# Mutating an antibody Fv against bleomycin resistance protein

The target was the bleomycin resistance protein from the PVC group.

Target sequence: MPPRLNLVVLRSADLDVAEKFYCALGLQFDRHAHGKGPVHLASENAGQVFEIYPLGEHDAPTASARVGFVVPSVDDSYAALLAAGGKSVSPPKDSPWGRRAVVADPDGHRVELTQ

Starting heavy chain (HC) and light chain (LC), each numbered sequentially: VH: QVQLVQSGAEVKKPGSSVKVSCKASGGNFLTIILGWVRQAPGQGLEWVGSVLASIDLKNYARKFQGRVTITADKSSNIAYMELTSLRFEDTAVYYCARLKYSGLDTKTNEVFYYIDVWGQGTTVTVSS VL: QSALTQPPSASGSPGQSVTISCTGTYNDKREYNYVSWYQQHAGKVPKLMIFEVTKRASGVPDRFSGSKSGNTASLTVSGLQAEDEADYYCSSYLSSEKVFVFGGGTKLTVL

The two are predicted to dock like this:
């Protein structure tokens, strides 16, 4: 069996702002910590974990990362993400891969929506 | 297909409150924006306000601020509009409405909407 | 809240064309790129006819068309039929206040 991608970790300057943004996709987060580590956000679905850690003074940012979500409606999710503080990178349009949009999260990560 | 089904007619006295419900089905309740439009007898359409359930983001028309509360229950897929301190002029049909993305102004990052689905309406009568 | 002005009534005979205007009074022309039109028969719930100025909603006949010039949007009903008799409302989303604004409505009578 080939390996499966099971974890993505992003860093955010403001966990409350980041949580609001990603909740607009319908994700739910728990706040927890592991040992001496910082409090962070974790969302799990079907063995896949999406985490958001605080971006501390000595951490490297993750803003060059792109993450993608398959959603029931690209247009609905795009509008919800903008309402939640996102910035449009590419508005919804048809493409050879279907309907697609890109929104930057409050920390600058690119979030790609497909359906 | 999004479908909106509203609660039944209400008769209320002045000074009381009314809470109208709107059950949404056929879409993703967490990403749709639900709004409320009212229409007094013989009058036009008037916007009340909206909610995005996933983040509890609410926007109210200025006329109703202080008297209206719009909420959403994510577990039941029901949105509510509560209007307090009722007056005779609040007599109207209250419609639940689904807002759909229309376009974006790229200079300002501002989103524009239209209403693609309407509930059947709830008649609220305020009489003594 | 900005006003959208519609004539209170319009009329035409079957087969003719009627145009209903919707004129904004606010300075921001962005809202005029996203005008929508709703039809309401007496005693019925409103129905989306046109969105984004010119786009017809699913199932709306092509005899309904929308246009704009400056701060005035227009709904044209060609080949007028008896069932087109209804109230018609224009609307725009006022993004600065995050609310919809509706015109006062136009009663279309088919003579």
């Amino acid at each position: 069996m080939p390996p499966r991608l099971n974890l993505v970790v992003l860093r955010s300057a403001d966990l409350d702002v980041a949580e609001k943004f990603y909740c607009a996709l319908g994700l739910q987060f728990d706040r927890h910590a592991h040992g001496k580590g910082p409090v962070h956000l974790a969302s799990e679905n079907a063995g896949q974990v999406f985490e958001i850690y605080p971006l501390g003074e000595h951490d490297a940012p993750t803003a060059s990362a792109r993450v993608g979500f398959v959603v029931p409606s690209v247009d609905d999710s795009y509008a919800a993400l903008l309402a939640a503080g996102g910035k449009s990178v590419s508005p919804p349009k048809d493409s050879p891969w279907g309907r697609r949009a890109v929104v930057a999260d409050p920390d600058g990560h690119r979030v790609e929506l497909t359906q | 297909q999004v479908q909106l089904v509203q609660s039944g007619a209400e008769v209320k006295k002045p000074g009381s409150s009314v809470k109208v419900s709107c059950k949404a089905s056929g879409g993703n309740f967490l990403t749709i924006i639900l709004g409320w439009v009212r229409q007094a007898p013989g009058q036009g359409l008037e916007w009340v306000g909206s909610v995005l359930a996933s983040i509890d983001l609410k926007n109210y028309a200025r006329k109703f601020q202080g008297r209206v509360t719009i909420t959403a229950d994510k577990s039941s897929n029901i949105a509510y509009m509560e209007l307090t301190s009722l007056r005779f002029e609040d007599t109207a049909v209250y419609y639940c409405a689904r807002l759909k993305y229309s376009g974006l102004d790229t200079k300002t990052n501002e989103v524009f909407y239209y209403i693609d689905v309407w509930g059947q309406g709830t008649t609220v009568t305020v009489s003594s | 809240q900005s006003a959208l002005t519609q004539p209170p009534s319009a009329s035409g005979s079957p087969g003719q064309s009627v145009t209903i205007s919707c004129t904004g009074t606010y300075n921001d022309k962005r809202e005029y790129n996203y005008v929508s039109w709703y039809q309401q028969h007496a005693g019925k719930v409103p129905k989306l006819m046109i969105f984004e100025v010119t786009k017809r909603a699913s199932g709306v006949p092509d005899r309904f068309s929308g246009s704009k010039s400056g701060n005035t949007a227009s709904l044209t009903v060609s080949g007028l039929q008896a069932e087109d008799e209804a109230d018609y409302y224009c609307s725009s989303y006022l993004s600065s206040e995050k609310v919809f604004v509706f015109g006062g409505g136009t009663k279309l009578t088919v003579l």

Every structure and binding outcome described here was predicted by computer, not measured.

## CDR-H2 and CDR-H1 against the target helices

The first mutant, HC Leu52Gly, had far lower predicted affinity than the starting sequence and was discarded. The leucine had rested on target Ala80, whereas the mutant could not be placed reliably on the target. Glycine probably removed a needed hydrophobic contact and may have loosened the loop.

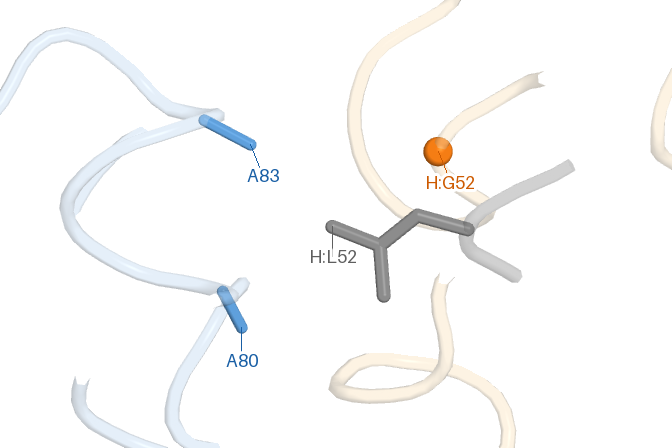
HC Leu52Gly beside target Ala80 and Ala83, with the old side chain gray, the new one orange and target residues blue. The close-ups each come from a single predicted structure, whose polar contacts are dashed; some don't hold up in repeat predictions, and the text doesn't count them.

HC Leu30Phe/Thr31Val/Lys100Pro was expected to hurt and was also dropped. HC Phe30 only grazed target Gly26, where leucine had packed, while HC Val31 kept threonine's contacts with target Leu25 and Asp76. HC Pro100 gave up lysine's salt bridge to that aspartate. Poorer packing, lost charge or proline's constrained backbone could each have contributed.

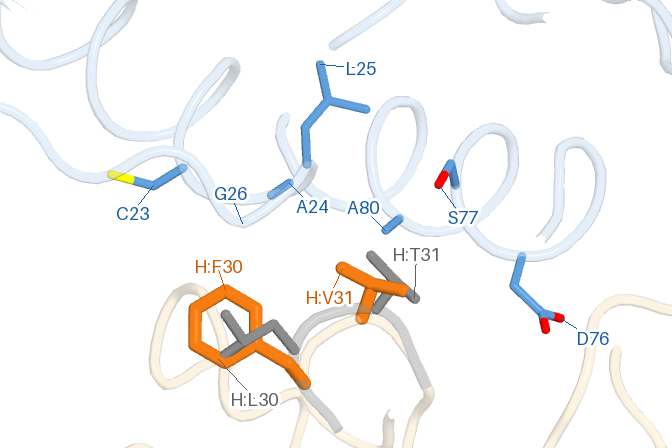
HC Leu30Phe/Thr31Val with target Leu25, Gly26 and Asp76.

## CDR-H3 and the light chain

HC Thr106Glu/Val111Leu with LC Tyr32Met raised predicted affinity, and this mutant became the parent sequence. HC Leu111 kept valine's contact with target Leu82 and also reached Ala79, while the unchanged HC Leu104 settled against target Leu82. HC Glu106 brushed target Pro91, where threonine had made no lasting contact, and neither residue at LC position 32 engaged the target. Fuller hydrophobic coverage of the helix was a plausible cause, although no mutation was tested alone.

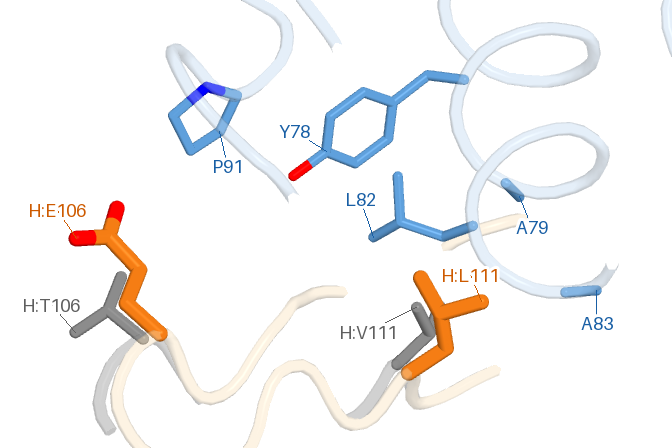
HC Thr106Glu/Val111Leu with target Ala79, Leu82 and Pro91.

For LC Phe100Val, the predicted effect was neutral, and the parent sequence was kept. Neither side chain made a stable contact with the target from this CDR-L3 position.

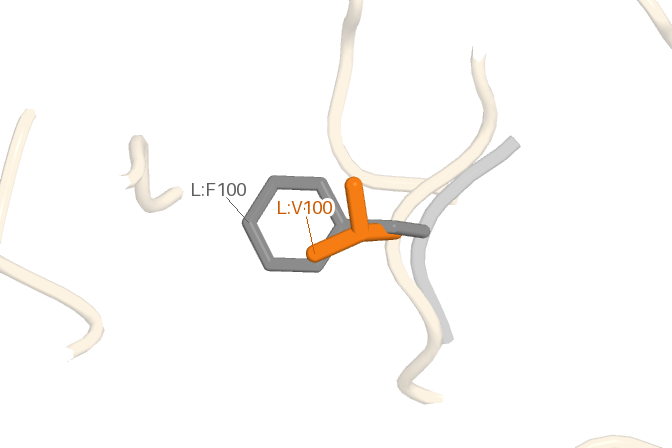
LC Phe100Val, with no target residue near enough to draw.

## The heavy-chain loops around target Ala24, Pro72 and Asp76

HC Asn28Phe was expected to enhance affinity and was carried forward. Asparagine had only skimmed target Pro72, but the ring lay against both Pro72 and Gly26. HC Thr31 also gained contacts with target Ser77 and Ala80. Proline's nonpolar ring and glycine's exposed backbone both suit an aromatic face, which likely explained the benefit of this single mutation.

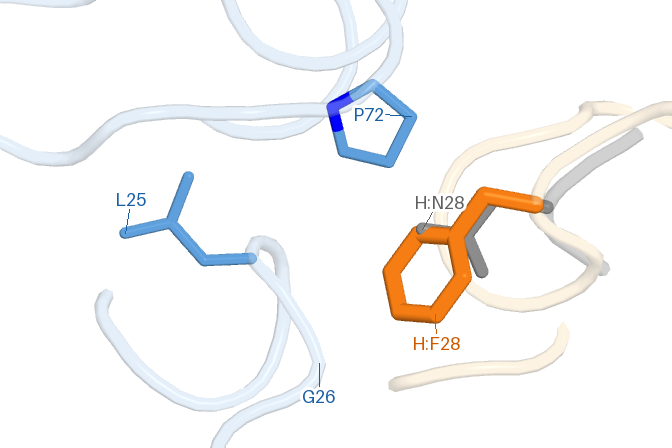
HC Asn28Phe with target Leu25, Gly26 and Pro72.

Predicted affinity fell sharply with HC Leu52Ile/Ile55Thr, which was rejected. HC Ile52 lost leucine's packing on target Ala80 and scarcely reached Ala83. HC Ile55 had spanned target Lys20, Cys23, Ala24 and Ala84, but threonine retained only Ala24. HC Thr31 also slipped off target Ser77. This alanine-rich surface seemed sensitive to side-chain shape, polarity or both.

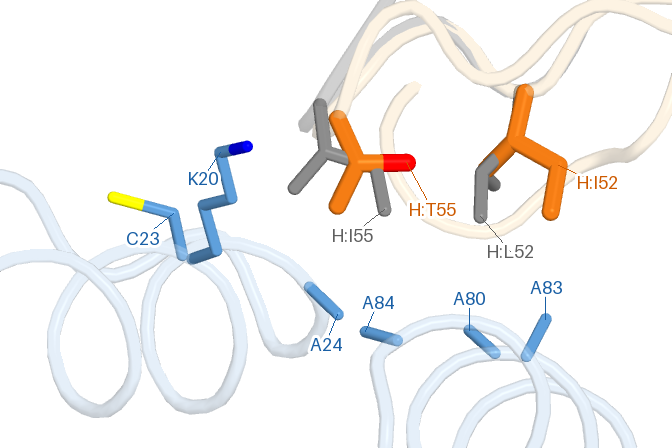
HC Leu52Ile/Ile55Thr with target Lys20, Cys23, Ala24, Ala80, Ala83 and Ala84.

HC Phe28Ile/Ile32Pro/Tyr101Phe left predicted affinity about the same and was not adopted. HC Ile28 kept target Pro72 and exchanged Gly26 for Ser73, while HC Pro32 sat more firmly on target Asp76 than isoleucine had. HC Phe101 preserved tyrosine's contacts with target Asp75, Tyr78, Ala79 and Pro92, suggesting that they did not need the hydroxyl.

Elsewhere, HC Ser54 gained a hydrogen bond to the backbone of target Ala24. HC Leu30 and Leu57 came away from target Gly26 and Ala83, respectively, and HC Arg98 lost its salt bridge to target Asp76. Gains and losses may have cancelled.

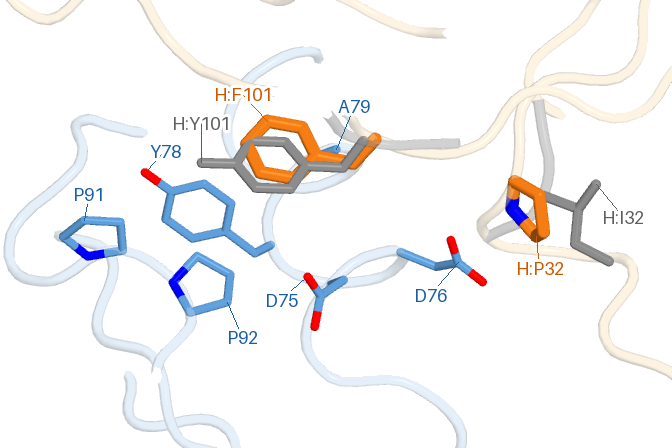
HC Ile32Pro/Tyr101Phe with target Asp75, Asp76, Tyr78, Ala79 and Pro92.

The predicted effect of HC Phe28Ile/Leu30Asn/Arg98Tyr was negative, so the parent sequence stood. HC Ile28 held target Pro72 but lost Gly26, and HC Asn30 replaced leucine's packing on target Gly26 with glancing contacts there and at Ala24. HC Tyr98 met target Asp76 through packing and a hydrogen bond instead of a salt bridge. HC Lys100 gained a hydrogen bond to target Ser73, while HC Thr31 lost target Ser77 and Ala80. The previous mutant had tolerated several similar losses, so the cause remained unclear.

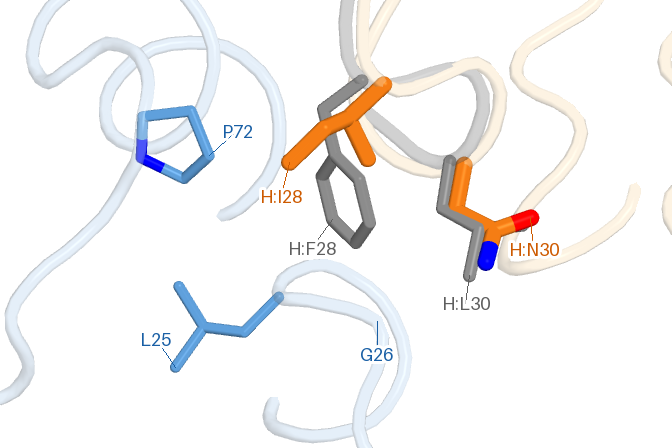
HC Phe28Ile/Leu30Asn with target Leu25, Gly26 and Pro72.

## CDR-H3 along target Tyr78 and Pro91

HC Leu104Val/Tyr113Phe was expected to help, and both mutations entered the parent sequence. HC Leu104 had by then been only loosely touching target Tyr78, Leu82 and Ser88, whereas valine fitted against Tyr78 and Pro91. HC Phe113 firmed up tyrosine's marginal contact with target Ala79. In addition, HC Glu106 packed against target Pro91, and HC Asn109 against target Leu82. The slightly smaller side chains may have let the loop sit closer, though their contributions could not be separated.

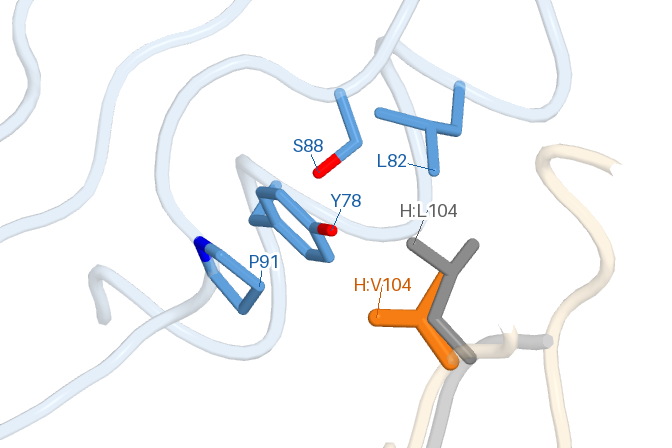
HC Leu104Val with target Tyr78, Leu82, Ser88 and Pro91.

## The acidic site at target Asp76

Combining HC Thr31Val/Lys100His with LC Leu94Gly made little difference to predicted affinity, and the mutant was set aside. HC Val31 kept target Leu25 and Asp76 but lost Ser77 and Ala80. HC His100 lay against target Asp75 instead of forming a salt bridge with Asp76, and HC Tyr101 lost target Ala79. LC position 94 had no steady contact before or after. Losing this salt bridge was therefore unlikely to be the whole explanation for the earlier mutant containing HC Lys100Pro.

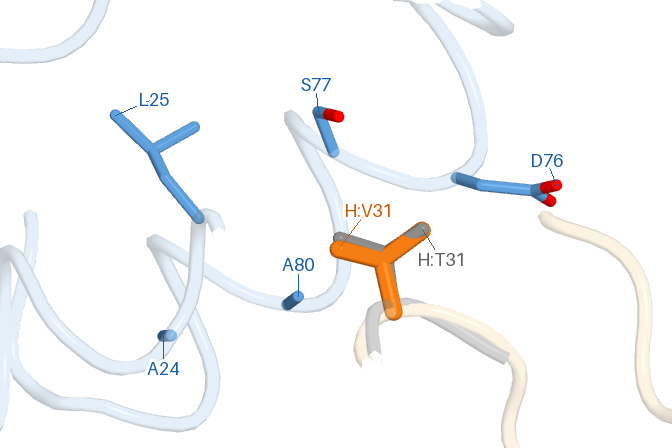
HC Thr31Val with target Leu25, Asp76, Ser77 and Ala80.

HC Arg98Ser was expected neither to help nor to hurt and was not retained. Serine lost the salt bridge to target Asp76 without replacing it, and HC Tyr101 again left target Ala79. HC Lys100 still paired with the aspartate, so one positive partner may have been enough.

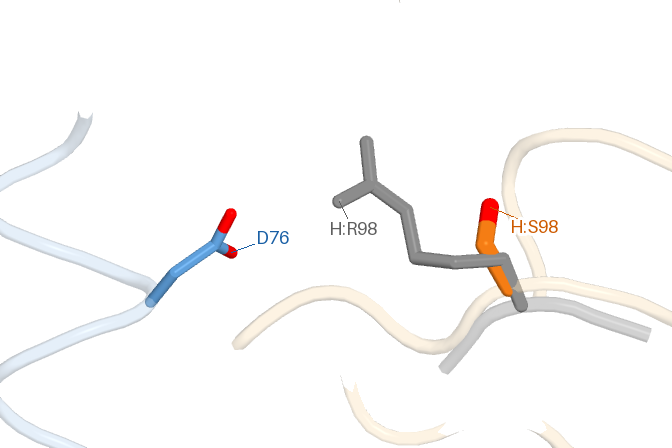
HC Arg98Ser with target Asp76.

## CDR-H2 across target Ala24 and Ala84

HC Thr31Ala/Ser54Thr/Ile55Arg was expected to reduce affinity and was dropped. HC Ala31 kept target Asp76 but lost Leu25, Ser77 and Ala80, while HC Thr54 rested on target Ala24 as serine had. HC Arg55 contacted only target Lys20, abandoning Cys23, Ala24 and Ala84, and HC Tyr101 lost target Ala79. Reduced nonpolar packing was a likely cause, perhaps compounded by placing arginine beside a lysine.

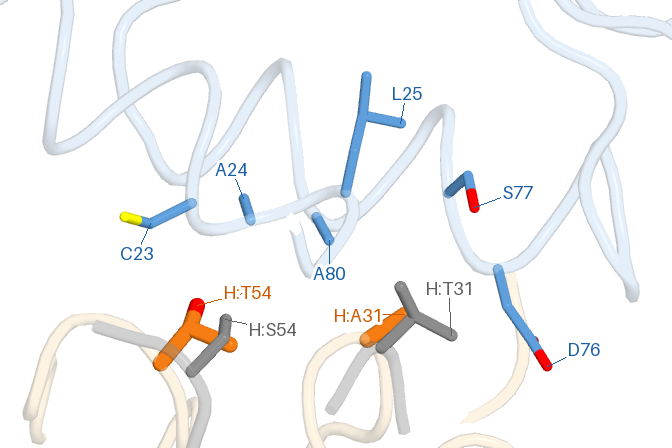
HC Thr31Ala/Ser54Thr with target Ala24, Leu25, Asp76, Ser77 and Ala80.

With HC Leu52Lys/Ile55Glu, the predicted effect was strongly negative, and the parent sequence stayed. HC Lys52 merely grazed target Ala79, Ala80 and Ala83, where leucine had packed on Ala80, and HC Glu55 retained only target Ala84. HC Leu30, Thr31 and Ser54 lost target Gly26, Ser77 and Ala24, respectively, although HC Lys100 gained a hydrogen bond to target Ser73. Burying charges on this largely nonpolar surface was probably costly, especially as neither formed a salt bridge with the target.

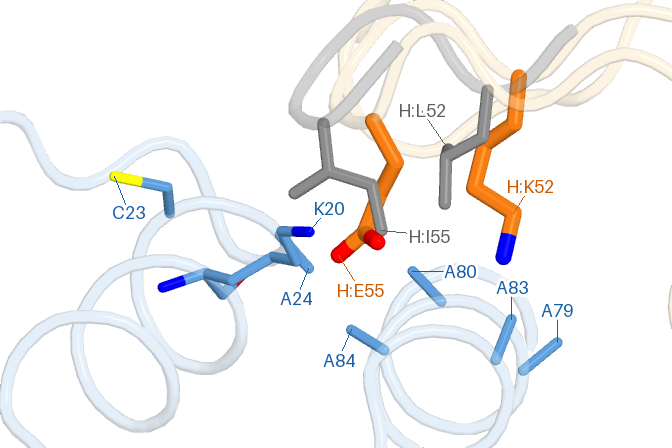
HC Leu52Lys/Ile55Glu with target Lys20, Ala24, Ala79, Ala80, Ala83 and Ala84.

## Along the target helix from Asp76 to Leu82

Predicted affinity was essentially unchanged by HC Ile32Leu/Leu111Ala, which was not carried forward. HC Leu32 brushed target Asp76 just as isoleucine had. HC Leu111 had covered target Tyr78, Ala79 and Leu82, while alanine hardly reached Leu82. HC Asn109 lost target Leu82 and HC Thr31 lost target Ser77, but HC Ser54 gained a hydrogen bond to the backbone of target Ala24. The contacts did not readily explain this tolerance, which cautioned against crediting the earlier gain to HC Leu111 alone.

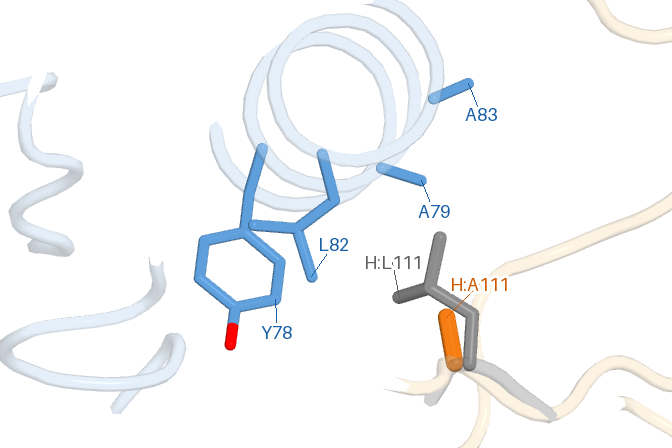
HC Leu111Ala with target Tyr78, Ala79, Leu82 and Ala83.

HC Ile32Met had no appreciable predicted effect, leaving the parent sequence in place. Methionine lost isoleucine's faint contact with target Asp76. HC Ser54 again bonded to the backbone of target Ala24, while HC Thr31 and Tyr101 lost target Ser77 and Ala79, respectively. HC position 32 appeared permissive, having also accepted proline and leucine in combinations.

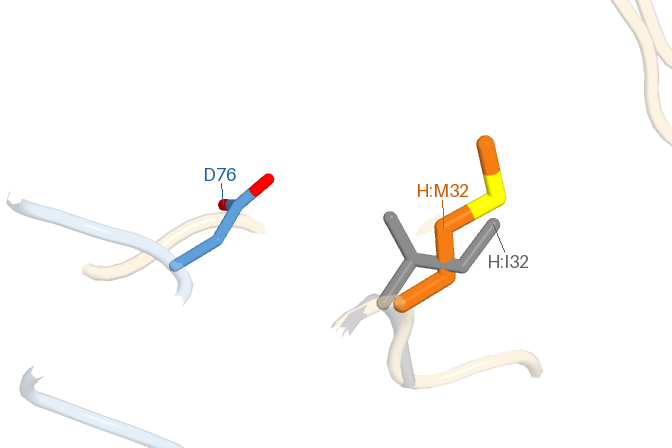
HC Ile32Met with target Asp76.

## The interface as a whole

The best design carried HC Asn28Phe/Leu104Val/Thr106Glu/Val111Leu/Tyr113Phe and LC Tyr32Met. Its predicted affinity was far higher than that of the starting sequence, and its interface was modelled with confidence.

Final sequences: VH: QVQLVQSGAEVKKPGSSVKVSCKASGGFFLTIILGWVRQAPGQGLEWVGSVLASIDLKNYARKFQGRVTITADKSSNIAYMELTSLRFEDTAVYYCARLKYSGVDEKTNELFFYIDVWGQGTTVTVSS VL: QSALTQPPSASGSPGQSVTISCTGTYNDKREMNYVSWYQQHAGKVPKLMIFEVTKRASGVPDRFSGSKSGNTASLTVSGLQAEDEADYYCSSYLSSEKVFVFGGGTKLTVL

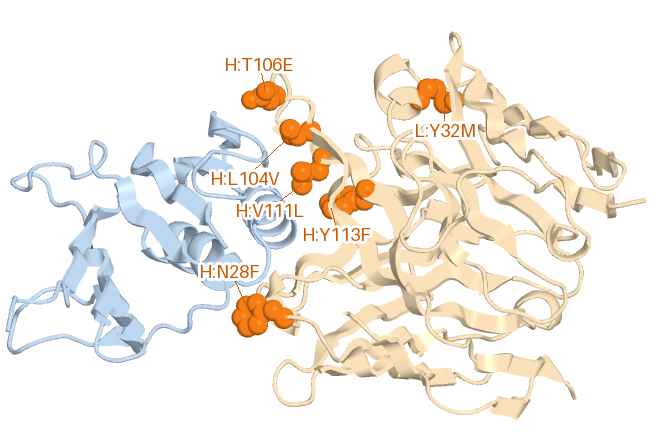
The final complex, with the target pale blue, the binder pale orange and side chains that differ from the start as orange spheres.

The predictions favored heavy-chain loops laying well-fitted hydrophobic side chains over the target's alanine-rich helices. The clearest preferences were for HC Leu52 on target Ala80 and HC Ile55 between target Ala24 and Ala84, although the latter was never mutated alone. An aromatic ring at HC position 28, against target Gly26 and Pro72, gave the only gain traceable to one mutation. Beside it, HC Leu30 and Thr31 extended the packing over target Gly26 and Leu25.

In CDR-H3, the models favored HC Val104 and Phe113 together against target Tyr78, Ala79 and Pro91. The best design also kept a ring at HC position 101 and hydrogen bonds from HC Asn109 to the backbone of target Gly86 and Ser88, though the need for these went untested. Either salt bridge to target Asp76 appeared dispensable, but removing both was not tried.

The predictions argued most strongly against glycine at HC position 52, and against combinations that reshaped HC positions 52 and 55 or made them polar or charged.